A protein surface that mixes charged and greasy groups poses a double problem: a binder must cover the nonpolar parts without stranding a charge away from water. This site, on a Mut7-C RNAse domain-containing protein from Methanomassiliicoccales, is largely helical. One stretch sets acidic side chains beside an isoleucine and threonines, while another mixes arginines and glutamates with methionine and leucine. The binder is a nanobody, with three variable loops (CDR1, CDR2 and CDR3) on a supporting framework. Every structure and binding effect described here is computed, not measured.

Target sequence: MRSAPRFLADEMLGSLARWLRMMGYDTAYARDVTDAEVLRRARAEGRTVLTRDHQLAKRAGEQGLLVESDDLEDQLIQVSTTLGLSFEESYTRCTICNGELRNATLEEGARAPPRVRESQERLYVCQECGQLYWRGSHWSRIVERLERMLELRCGSSPR

Starting nanobody: EVQLVESGGGLVQPGGSLRLSCAASGSTSGIRLMAWYRQAPGKGRELVAGIFSSGTTFYADSVKGRFTISRDNAKNTLYLQMNSLRPEDTAVYYCAFIGLLPSSGKLQAYWGQGTLVTVSS

Predicted structure:
């Protein structure tokens, strides 16, 4: 089984970090820390540093990826095409804290709005922070957008 | 719809240079990224370089400082200048244009047929 890349996004890339988490990639988000601490953590945890800061990217060396655009979709396209990333909905991570999701229990699902609790929608919970997720229209629009941005078929041959 | 034709591949000695061209025909409205990929024998296809419609460029680590991607909007042509070539650069090089299809709103990649680059003494 191929190991998936793991990321550390600096504070300028919070939106990118959230979307990479939705795509199922372990993405830490560094805020209010020094560049030295970012580098130390990335090295200790084996993370690719994502940054728009040229000096930080240079200092990170092979573990750095300089994100060239300030447009979120272009950022996702660059990171995905450079590293061959894909989207698998079943591996989505918590967008808030990067934790893994699991099926919610009935007790945990009691926090959802009444119409969601009465639906047949599956409820998911972040194992780390307890944030509740379900597949409503908001979720469907996010998935559709990701699929549109990442529907590059780079199979074994060009066509 | 976009049709892409690559050219400029060939046999070159290590340390040499080649310039690849990709001529696009058809409508290129909605194109967000123009890119070069390569595929060496027995390996998967990998990104070499990309240029966004904004003009922003990015490169694979293995080619940074040696390869330059550029485009000529008037000629609707994408280029890859490859300098200081190494045997590990040997691959079939593919041009790709990535954009939104107006009819579906989906990102679609358009690929050329490829041009072979061989770096060998």
């Amino acid at each position: 089984m191929r190991s998936a890349p793991r990321f550390l996004a600096d504070e300028m890339l919070g939106s990118l970090a959230r979307w990479l988490r939705m795509m199922g990639y372990d993405t830490a988000y560094a805020r209010d820390v020094t560049d030295a601490e970012v580098l130390r953590r990335a090295r200790a945890e084996g993370r690719t540093v994502l940054t728009r800061d040229h000096q930080l990217a240079k200092r990170a060396g092979e573990q750095g990826l300089l994100v060239e655009s300030d447009d979120l979709e272009d950022q996702l396209i660059q990171v995905s095409t450079t590293l061959g990333l894909s989207f698998e909905e079943s591996y989505t991570r918590c967008t808030i804290c990067n934790g893994e999701l699991r099926n919610a229990t009935l007790e945990e699902g009691a926090r959802a709005p009444p119409r969601v609790r009465e639906s047949q929608e599956r409820l998911y919970v972040c194992q780390e922070c307890g944030q509740l997720y379900w597949r409503g229209s908001h979720w469907s629009r996010i998935v559709e957008r990701l699929e549109r941005m990442l529907e590059l078929r780079c199979g074994s041959s060009p066509r | 719809e976009v049709q892409l034709v690559e050219s400029g591949g060939g046999l070159v000695q290590p340390g040499g240079s080649l310039r690849l061209s990709c001529a696009a025909s058809g409508s290129t409205s909605g194109i967000r990224l123009m890119a070069w990929y390569r595929q060496a024998p027995g390996k998967g296809r990998e990104l070499v370089a990309g240029i966004f419609s904004s003009g922003t460029t990015f490169y694979a680590d293995s080619v940074k400082g040696r390869f330059t991607i550029s485009r000529d909007n008037a000629k609707n042509t994408l280029y890859l200048q490859m300098n200081s070539l190494r045997p590990e650069d040997t691959a079939v090089y593919y041009c790709a244009f990535i954009g939104l299809l107006p009819s579906s709103g989906k990102l679609q990649a358009y690929w050329g047929q490829g041009t072979l680059v061989t770096v060998s003494s």

Each step mutates the reference, meaning the best nanobody so far, and is judged against it. A mutation is carried forward only if it improves the prediction.

Q: Binder Arg32, in CDR1, forms salt bridges with target Asp71, Glu73 and Asp74. I need a binder at least as good as the reference. Does R32K clear that bar?

A: Yes, it is predicted to roughly match it, so the reference stays. Lys32 pairs with target Glu73 and Asp74 and touches Ile77, but misses Asp71, and binder Phe52 loses target Gln78. Keeping a positive charge by this acidic cluster may be what matters.

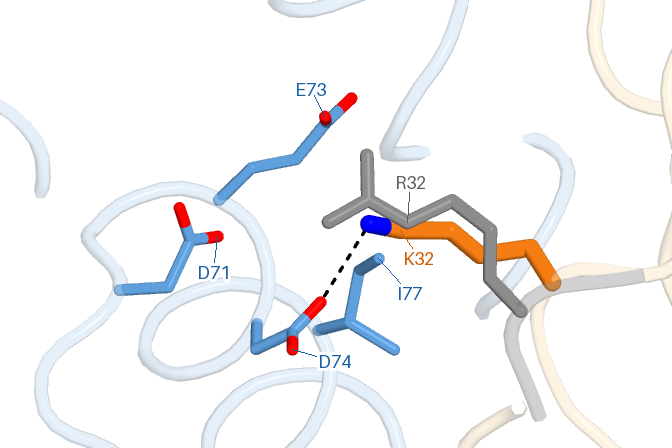
R32K, with the old side chain in gray, the new one in orange, and target Asp71, Glu73, Asp74 and Ile77 in blue. In every panel, a dashed line is a polar contact in that particular model; only those that persist from model to model count as bonds in the text.

Q: Binder Leu107, in CDR3, rests against target Arg148 and Met149. Is L107F a good idea or a bad idea for binding?

A: Bad idea; predicted binding drops. Phe107 trades those partners for target Leu152, which suggests that the broad ring does not fit where leucine sits.

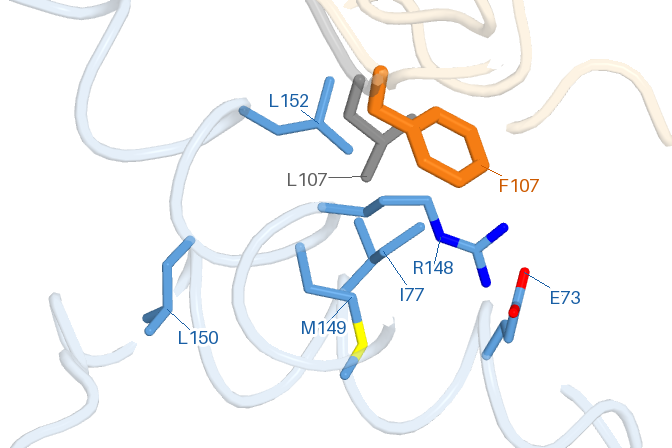
L107F, with target residues including Arg148, Met149 and Leu152.

Q: Binder Phe58, in CDR2, lies against target Gln78. Does F58E hurt or help binding?

A: It hurts badly in the prediction. No reliable binding pose emerges, so new contacts cannot be read. A carboxylate is probably a poor substitute for the ring's packing surface, especially near an acidic stretch.

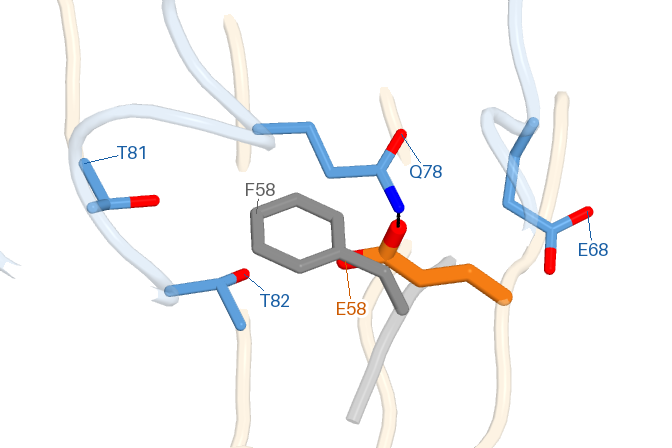
F58E, with target Glu68, Gln78, Thr81 and Thr82.

Q: Binder Phe52, also in CDR2, covers target Asp74, Ile77 and Gln78. Is the F52N variant at least as good as the reference?

A: No, it is predicted to fall far short, and its placement on the target becomes uncertain. A small polar amide likely cannot cover the helix as the ring does.

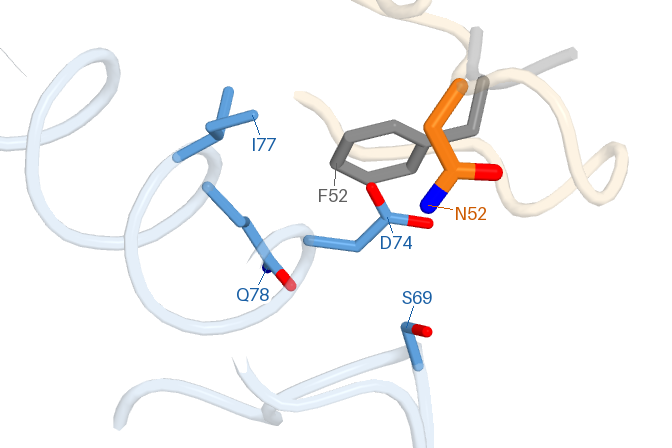
F52N laid onto the reference pose, with target Ser69, Asp74, Ile77 and Gln78.

Q: Binder Ala109, in CDR3, only grazes target Leu152. A109N: good idea or bad?

A: Neither, really. Predicted binding holds steady. Asn109 leans more fully on target Leu152, but a polar amide may gain little from a hydrocarbon neighbour.

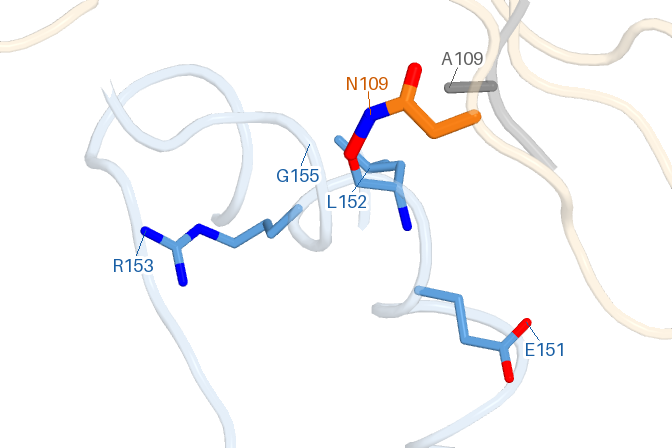
A109N, with target Glu151, Leu152, Arg153 and Gly155.

Q: L107I moves the branch point of the binder leucine that contacts target Arg148 and Met149. Does it hurt or help?

A: It hurts predicted binding, and the pose shifts. Ile107 meets target Ile77, Met149 and Leu150, with backbone hydrogen bonds to Arg148 and Met149. Other contacts appear too, but binder Leu47, Phe52 and Thr56 lose target Thr81, Ile77 and Glu68, respectively. Branching next to the backbone seems to buy a local fit at the expense of the wider interface.

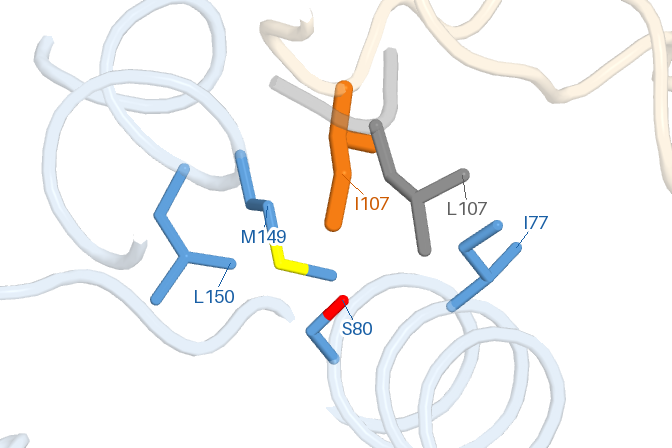
L107I, with the old binder laid onto the new pose beside target Ile77, Ser80, Met149 and Leu150.

Q: F58M replaces the binder ring on target Gln78 with a flexible, nonpolar chain. Does it measure up to the reference?

A: No, the prediction puts it far below, with no trustworthy pose. Greasiness alone appears insufficient here; the flat, rigid shape may matter too.

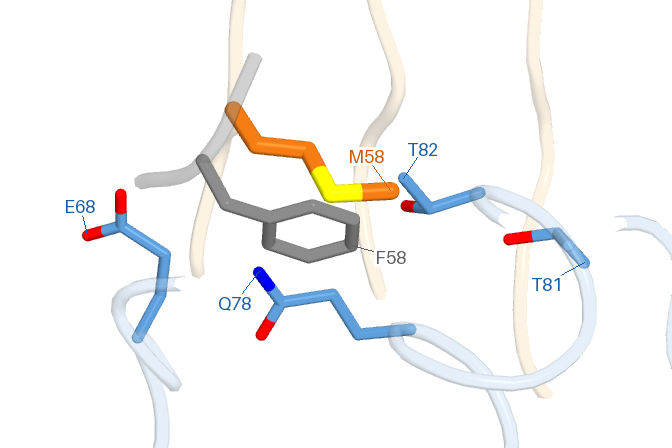
F58M, with target Glu68, Gln78, Thr81 and Thr82.

Q: F52K puts a positive charge in place of the binder ring over target Asp74, Ile77 and Gln78. Good idea or bad?

A: Bad idea; predicted binding drops sharply, and the complex has no dependable arrangement. Lysine might seem to suit the nearby acid, but, as with asparagine, losing the ring's packing probably dominates.

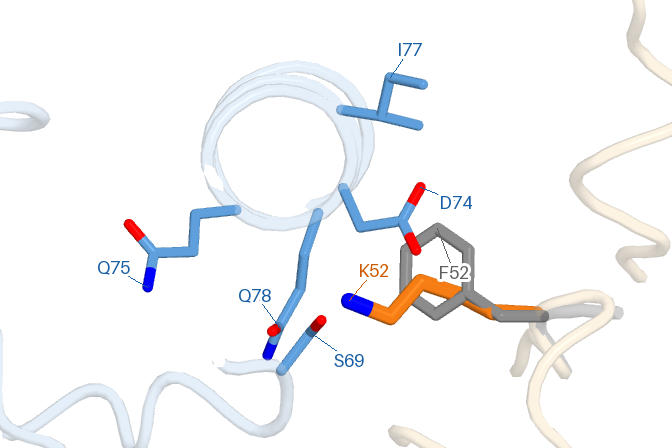
F52K laid onto the reference pose, with target residues including Asp74, Ile77 and Gln78.

Q: F58Y keeps the binder ring that meets target Gln78 and adds a hydroxyl. Does it hurt or help?

A: It hurts predicted binding severely. With no credible pose, contacts cannot explain why. The hydroxyl may lack room, or be buried without a hydrogen-bond partner.

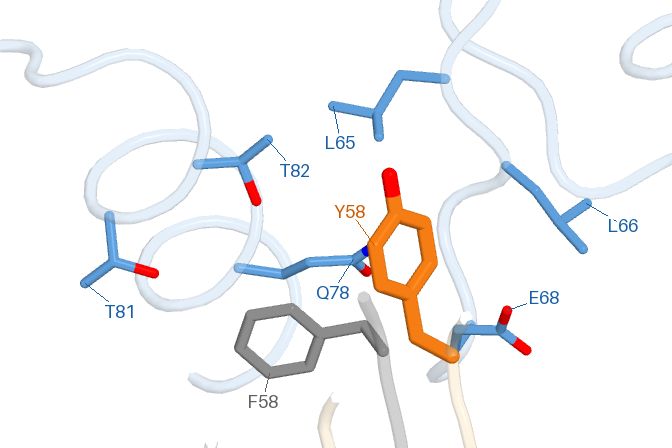
F58Y, with target residues including Glu68, Gln78, Thr81 and Thr82.

Q: Binder Ile98, in CDR3, sits against target Leu152. Does I98W clear the bar set by the reference?

A: Yes, it about matches it in the prediction, though it is not carried forward. Trp98 keeps target Leu152 and adds Thr81, while binder Arg32 and Leu33 gain packing on target Ile77, and Leu33 on Thr81 as well. The cost of housing so large a ring may cancel the extra contact.

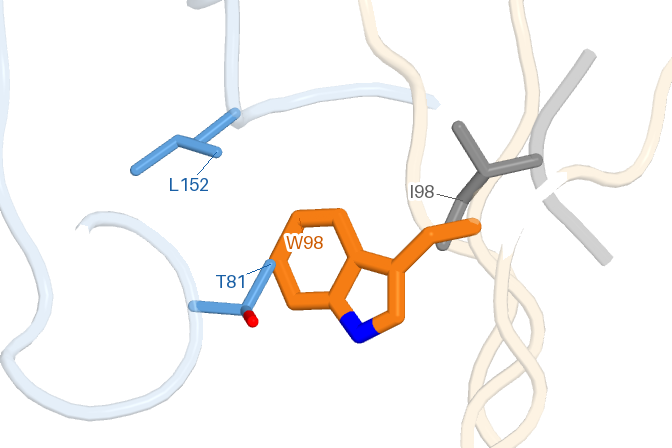
I98W, with target Thr81 and Leu152.

Q: Binder Leu100, in CDR3, has no consistent contact with the target. L100D: good idea or bad?

A: Good idea; predicted affinity rises, and this variant becomes the reference. Asp100 has no consistent partner at this step either, and the only gain is binder Arg45 touching target Gly155, so the contacts do not readily explain the result. Possibly an acid suits the target's nearby arginines better than an unpartnered leucine does.

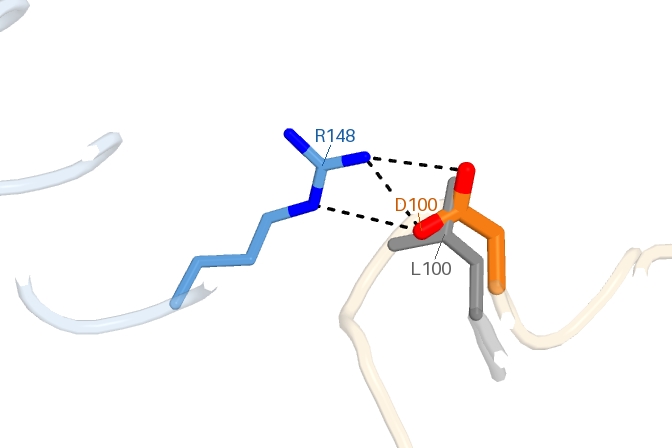
L100D, with target Arg148.

Q: Binder Leu33, in CDR1, just brushes target Ile77. Does L33Y hurt or help?

A: It hurts greatly in the prediction, leaving the binder without a convincing placement. Tyrosine may be too bulky to fit without disturbing its neighbours.

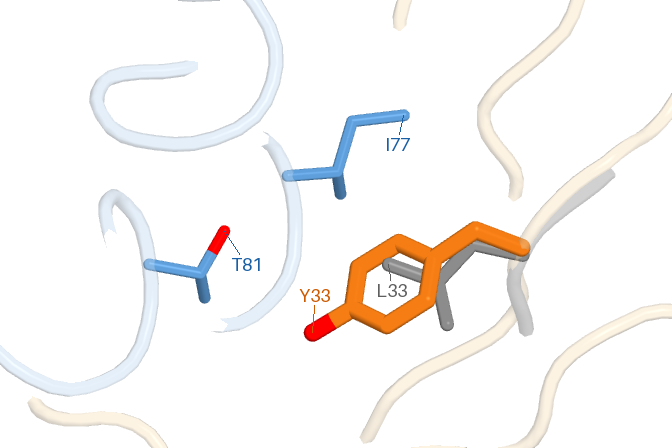
L33Y, with target Ile77 and Thr81.

Q: Binder Gly105, in CDR3, makes a backbone hydrogen bond to target Arg148. Is G105S at least as good as the reference?

A: Yes, it is predicted to be about level, so glycine stays. Ser105 only skims target Arg148, while binder Arg32 gains packing on target Glu73. That particular hydrogen bond appears dispensable, or its loss is offset.

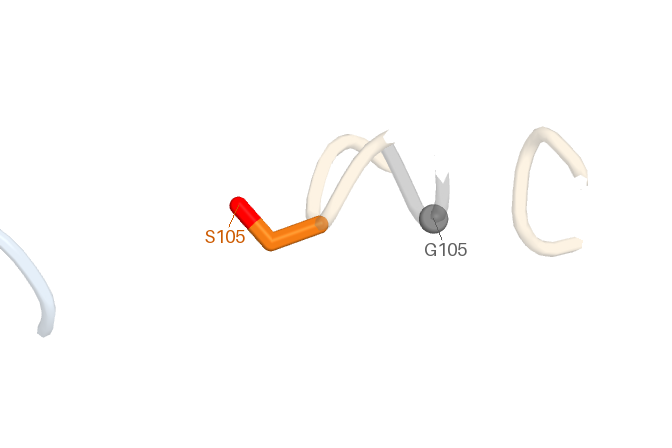
G105S, with the old binder laid onto the new pose and no target residue close enough to draw.

Q: With Asp100 in the binder, its Phe58 still lies on target Gln78. Is F58Y a good or bad idea in this setting?

A: Bad idea; predicted binding again falls steeply, and the pose is unresolved. The repeat suggests that the trouble lies with the hydroxyl, whichever of the two residues occupies binder position 100.

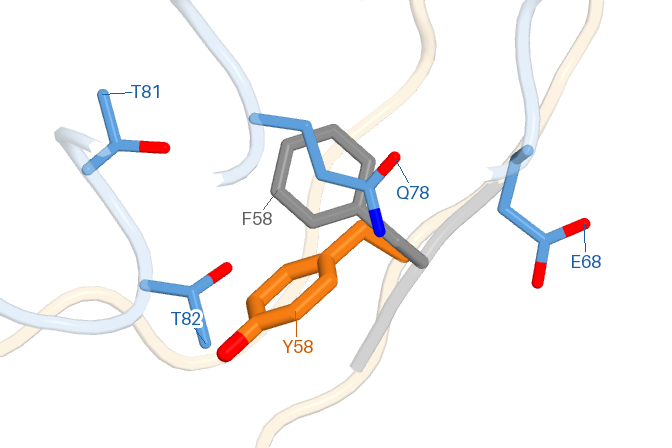
F58Y laid onto the reference pose, with target Glu68, Gln78, Thr81 and Thr82.

Q: Binder Thr57, in CDR2, makes only glancing contact with target Glu68. Does T57L hurt or help?

A: It hurts predicted binding by a wide margin, and no reliable pose remains. So faint a contact hardly explains the loss. Threonine may instead support the local structure that presents binder Phe52 and Phe58.

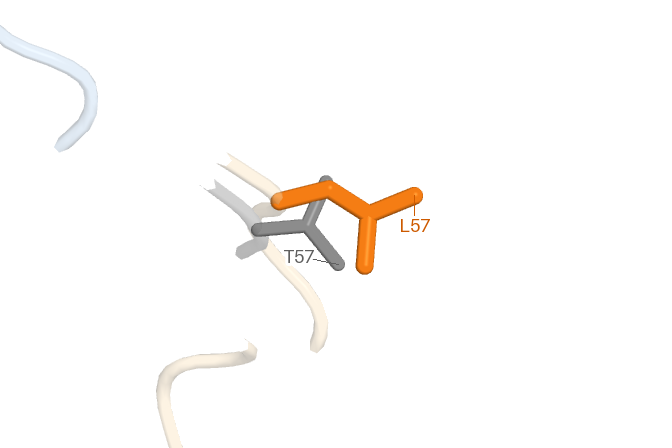
T57L, with no target residue close enough to draw.

Q: I98L changes the branching of the binder side chain on target Leu152. Does it meet the reference's standard?

A: Yes, it is predicted to surpass it, and becomes the reference with Asp100 retained. Leu98 touches both target Ile77 and Leu152, and binder framework residues Tyr37 and Trp111 also close on Leu152. Leucine's shape likely completes a nonpolar cluster spanning the two helical stretches.

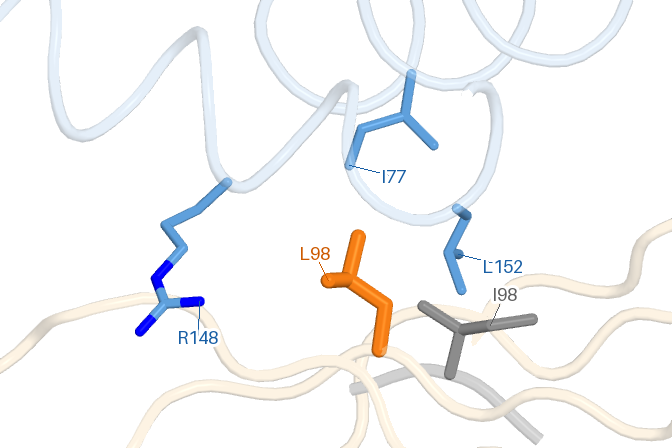
I98L, with target Ile77, Arg148 and Leu152.

Q: Binder Ala109 now nestles against target Leu152. A109V: good idea or bad?

A: Neither, really. Computed binding stays about the same, and alanine remains. Val109 gives up target Leu152 for light contact with Arg148 and Glu151. Together with the asparagine result, this suggests a tolerant position.

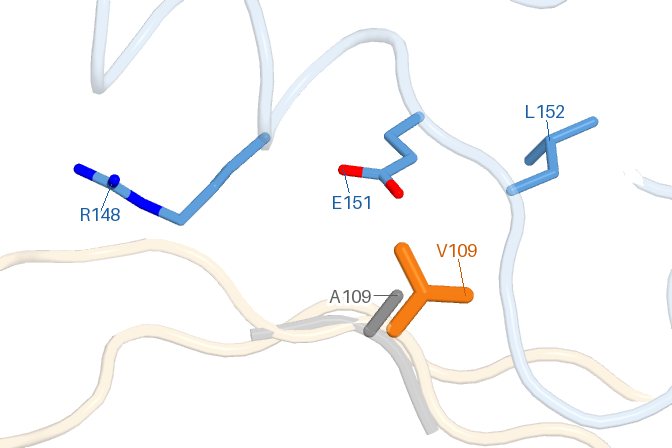
A109V, with target Arg148, Glu151 and Leu152.

Q: In this reference, binder Leu33 lightly touches target Ile77 and Leu152. Does L33Y hurt or help here?

A: It hurts predicted binding, though less drastically than before. Tyr33 presses on both target residues, but binder Phe52 loses target Gln78 and binder Leu107 loses target Arg145. The larger ring seems to make its own contacts by unsettling others.

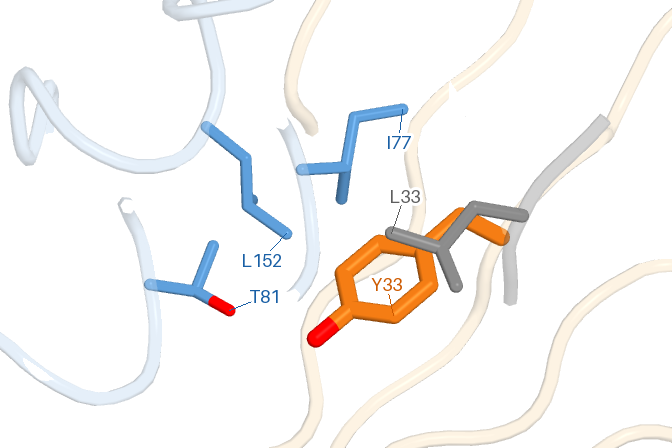
L33Y, with target Ile77, Thr81 and Leu152.

The best design overall is I98L/L100D. It is predicted to bind far better than the starting nanobody, with moderate confidence in its modelled interface.

Final nanobody: EVQLVESGGGLVQPGGSLRLSCAASGSTSGIRLMAWYRQAPGKGRELVAGIFSSGTTFYADSVKGRFTISRDNAKNTLYLQMNSLRPEDTAVYYCAFLGDLPSSGKLQAYWGQGTLVTVSS

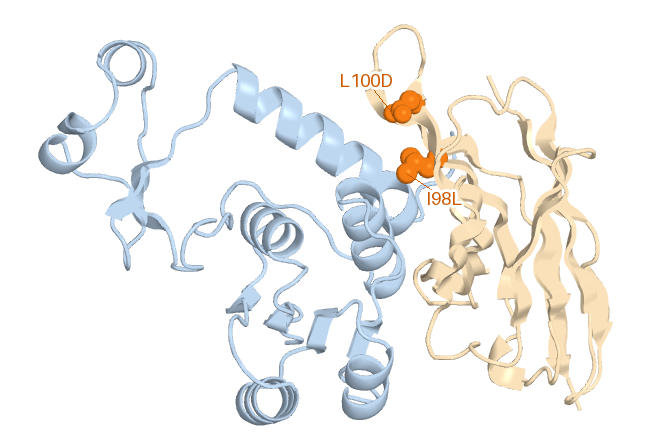
The final complex, with the target in pale blue, the binder in pale orange, and the side chains changed by I98L/L100D as orange spheres.

Against this target, the predictions favor a nonpolar core of well-matched shapes. Binder Phe52 and Phe58 cover the helix around target Gln78, and every replacement tried is very costly, even tyrosine at 58. Leucine is preferred at binder position 98, where it spans target Ile77 and Leu152, and at 107, against target Arg145, Arg148 and Met149. The binder's framework joins in, with Leu47 on target Thr81 and Thr82, and Tyr37 and Trp111 on target Leu152.

Around that core, they favor complementary charges. Binder position 32 faces the acidic cluster around target Glu73 and Asp74, and accepts arginine or lysine. In the final model, binder Lys106 pairs with target Glu144, and binder Asp100 with target Arg145, although that bridge is not evident when the aspartate first enters.

The changes to avoid in the binder are replacing either CDR2 phenylalanine, or placing tyrosine at 33, leucine at 57, or isoleucine or phenylalanine at 107. Positions 105 and 109 tolerate the modest changes tried but gain nothing. Added contact alone does not raise predicted affinity, so judge each side chain by what happens across the whole interface.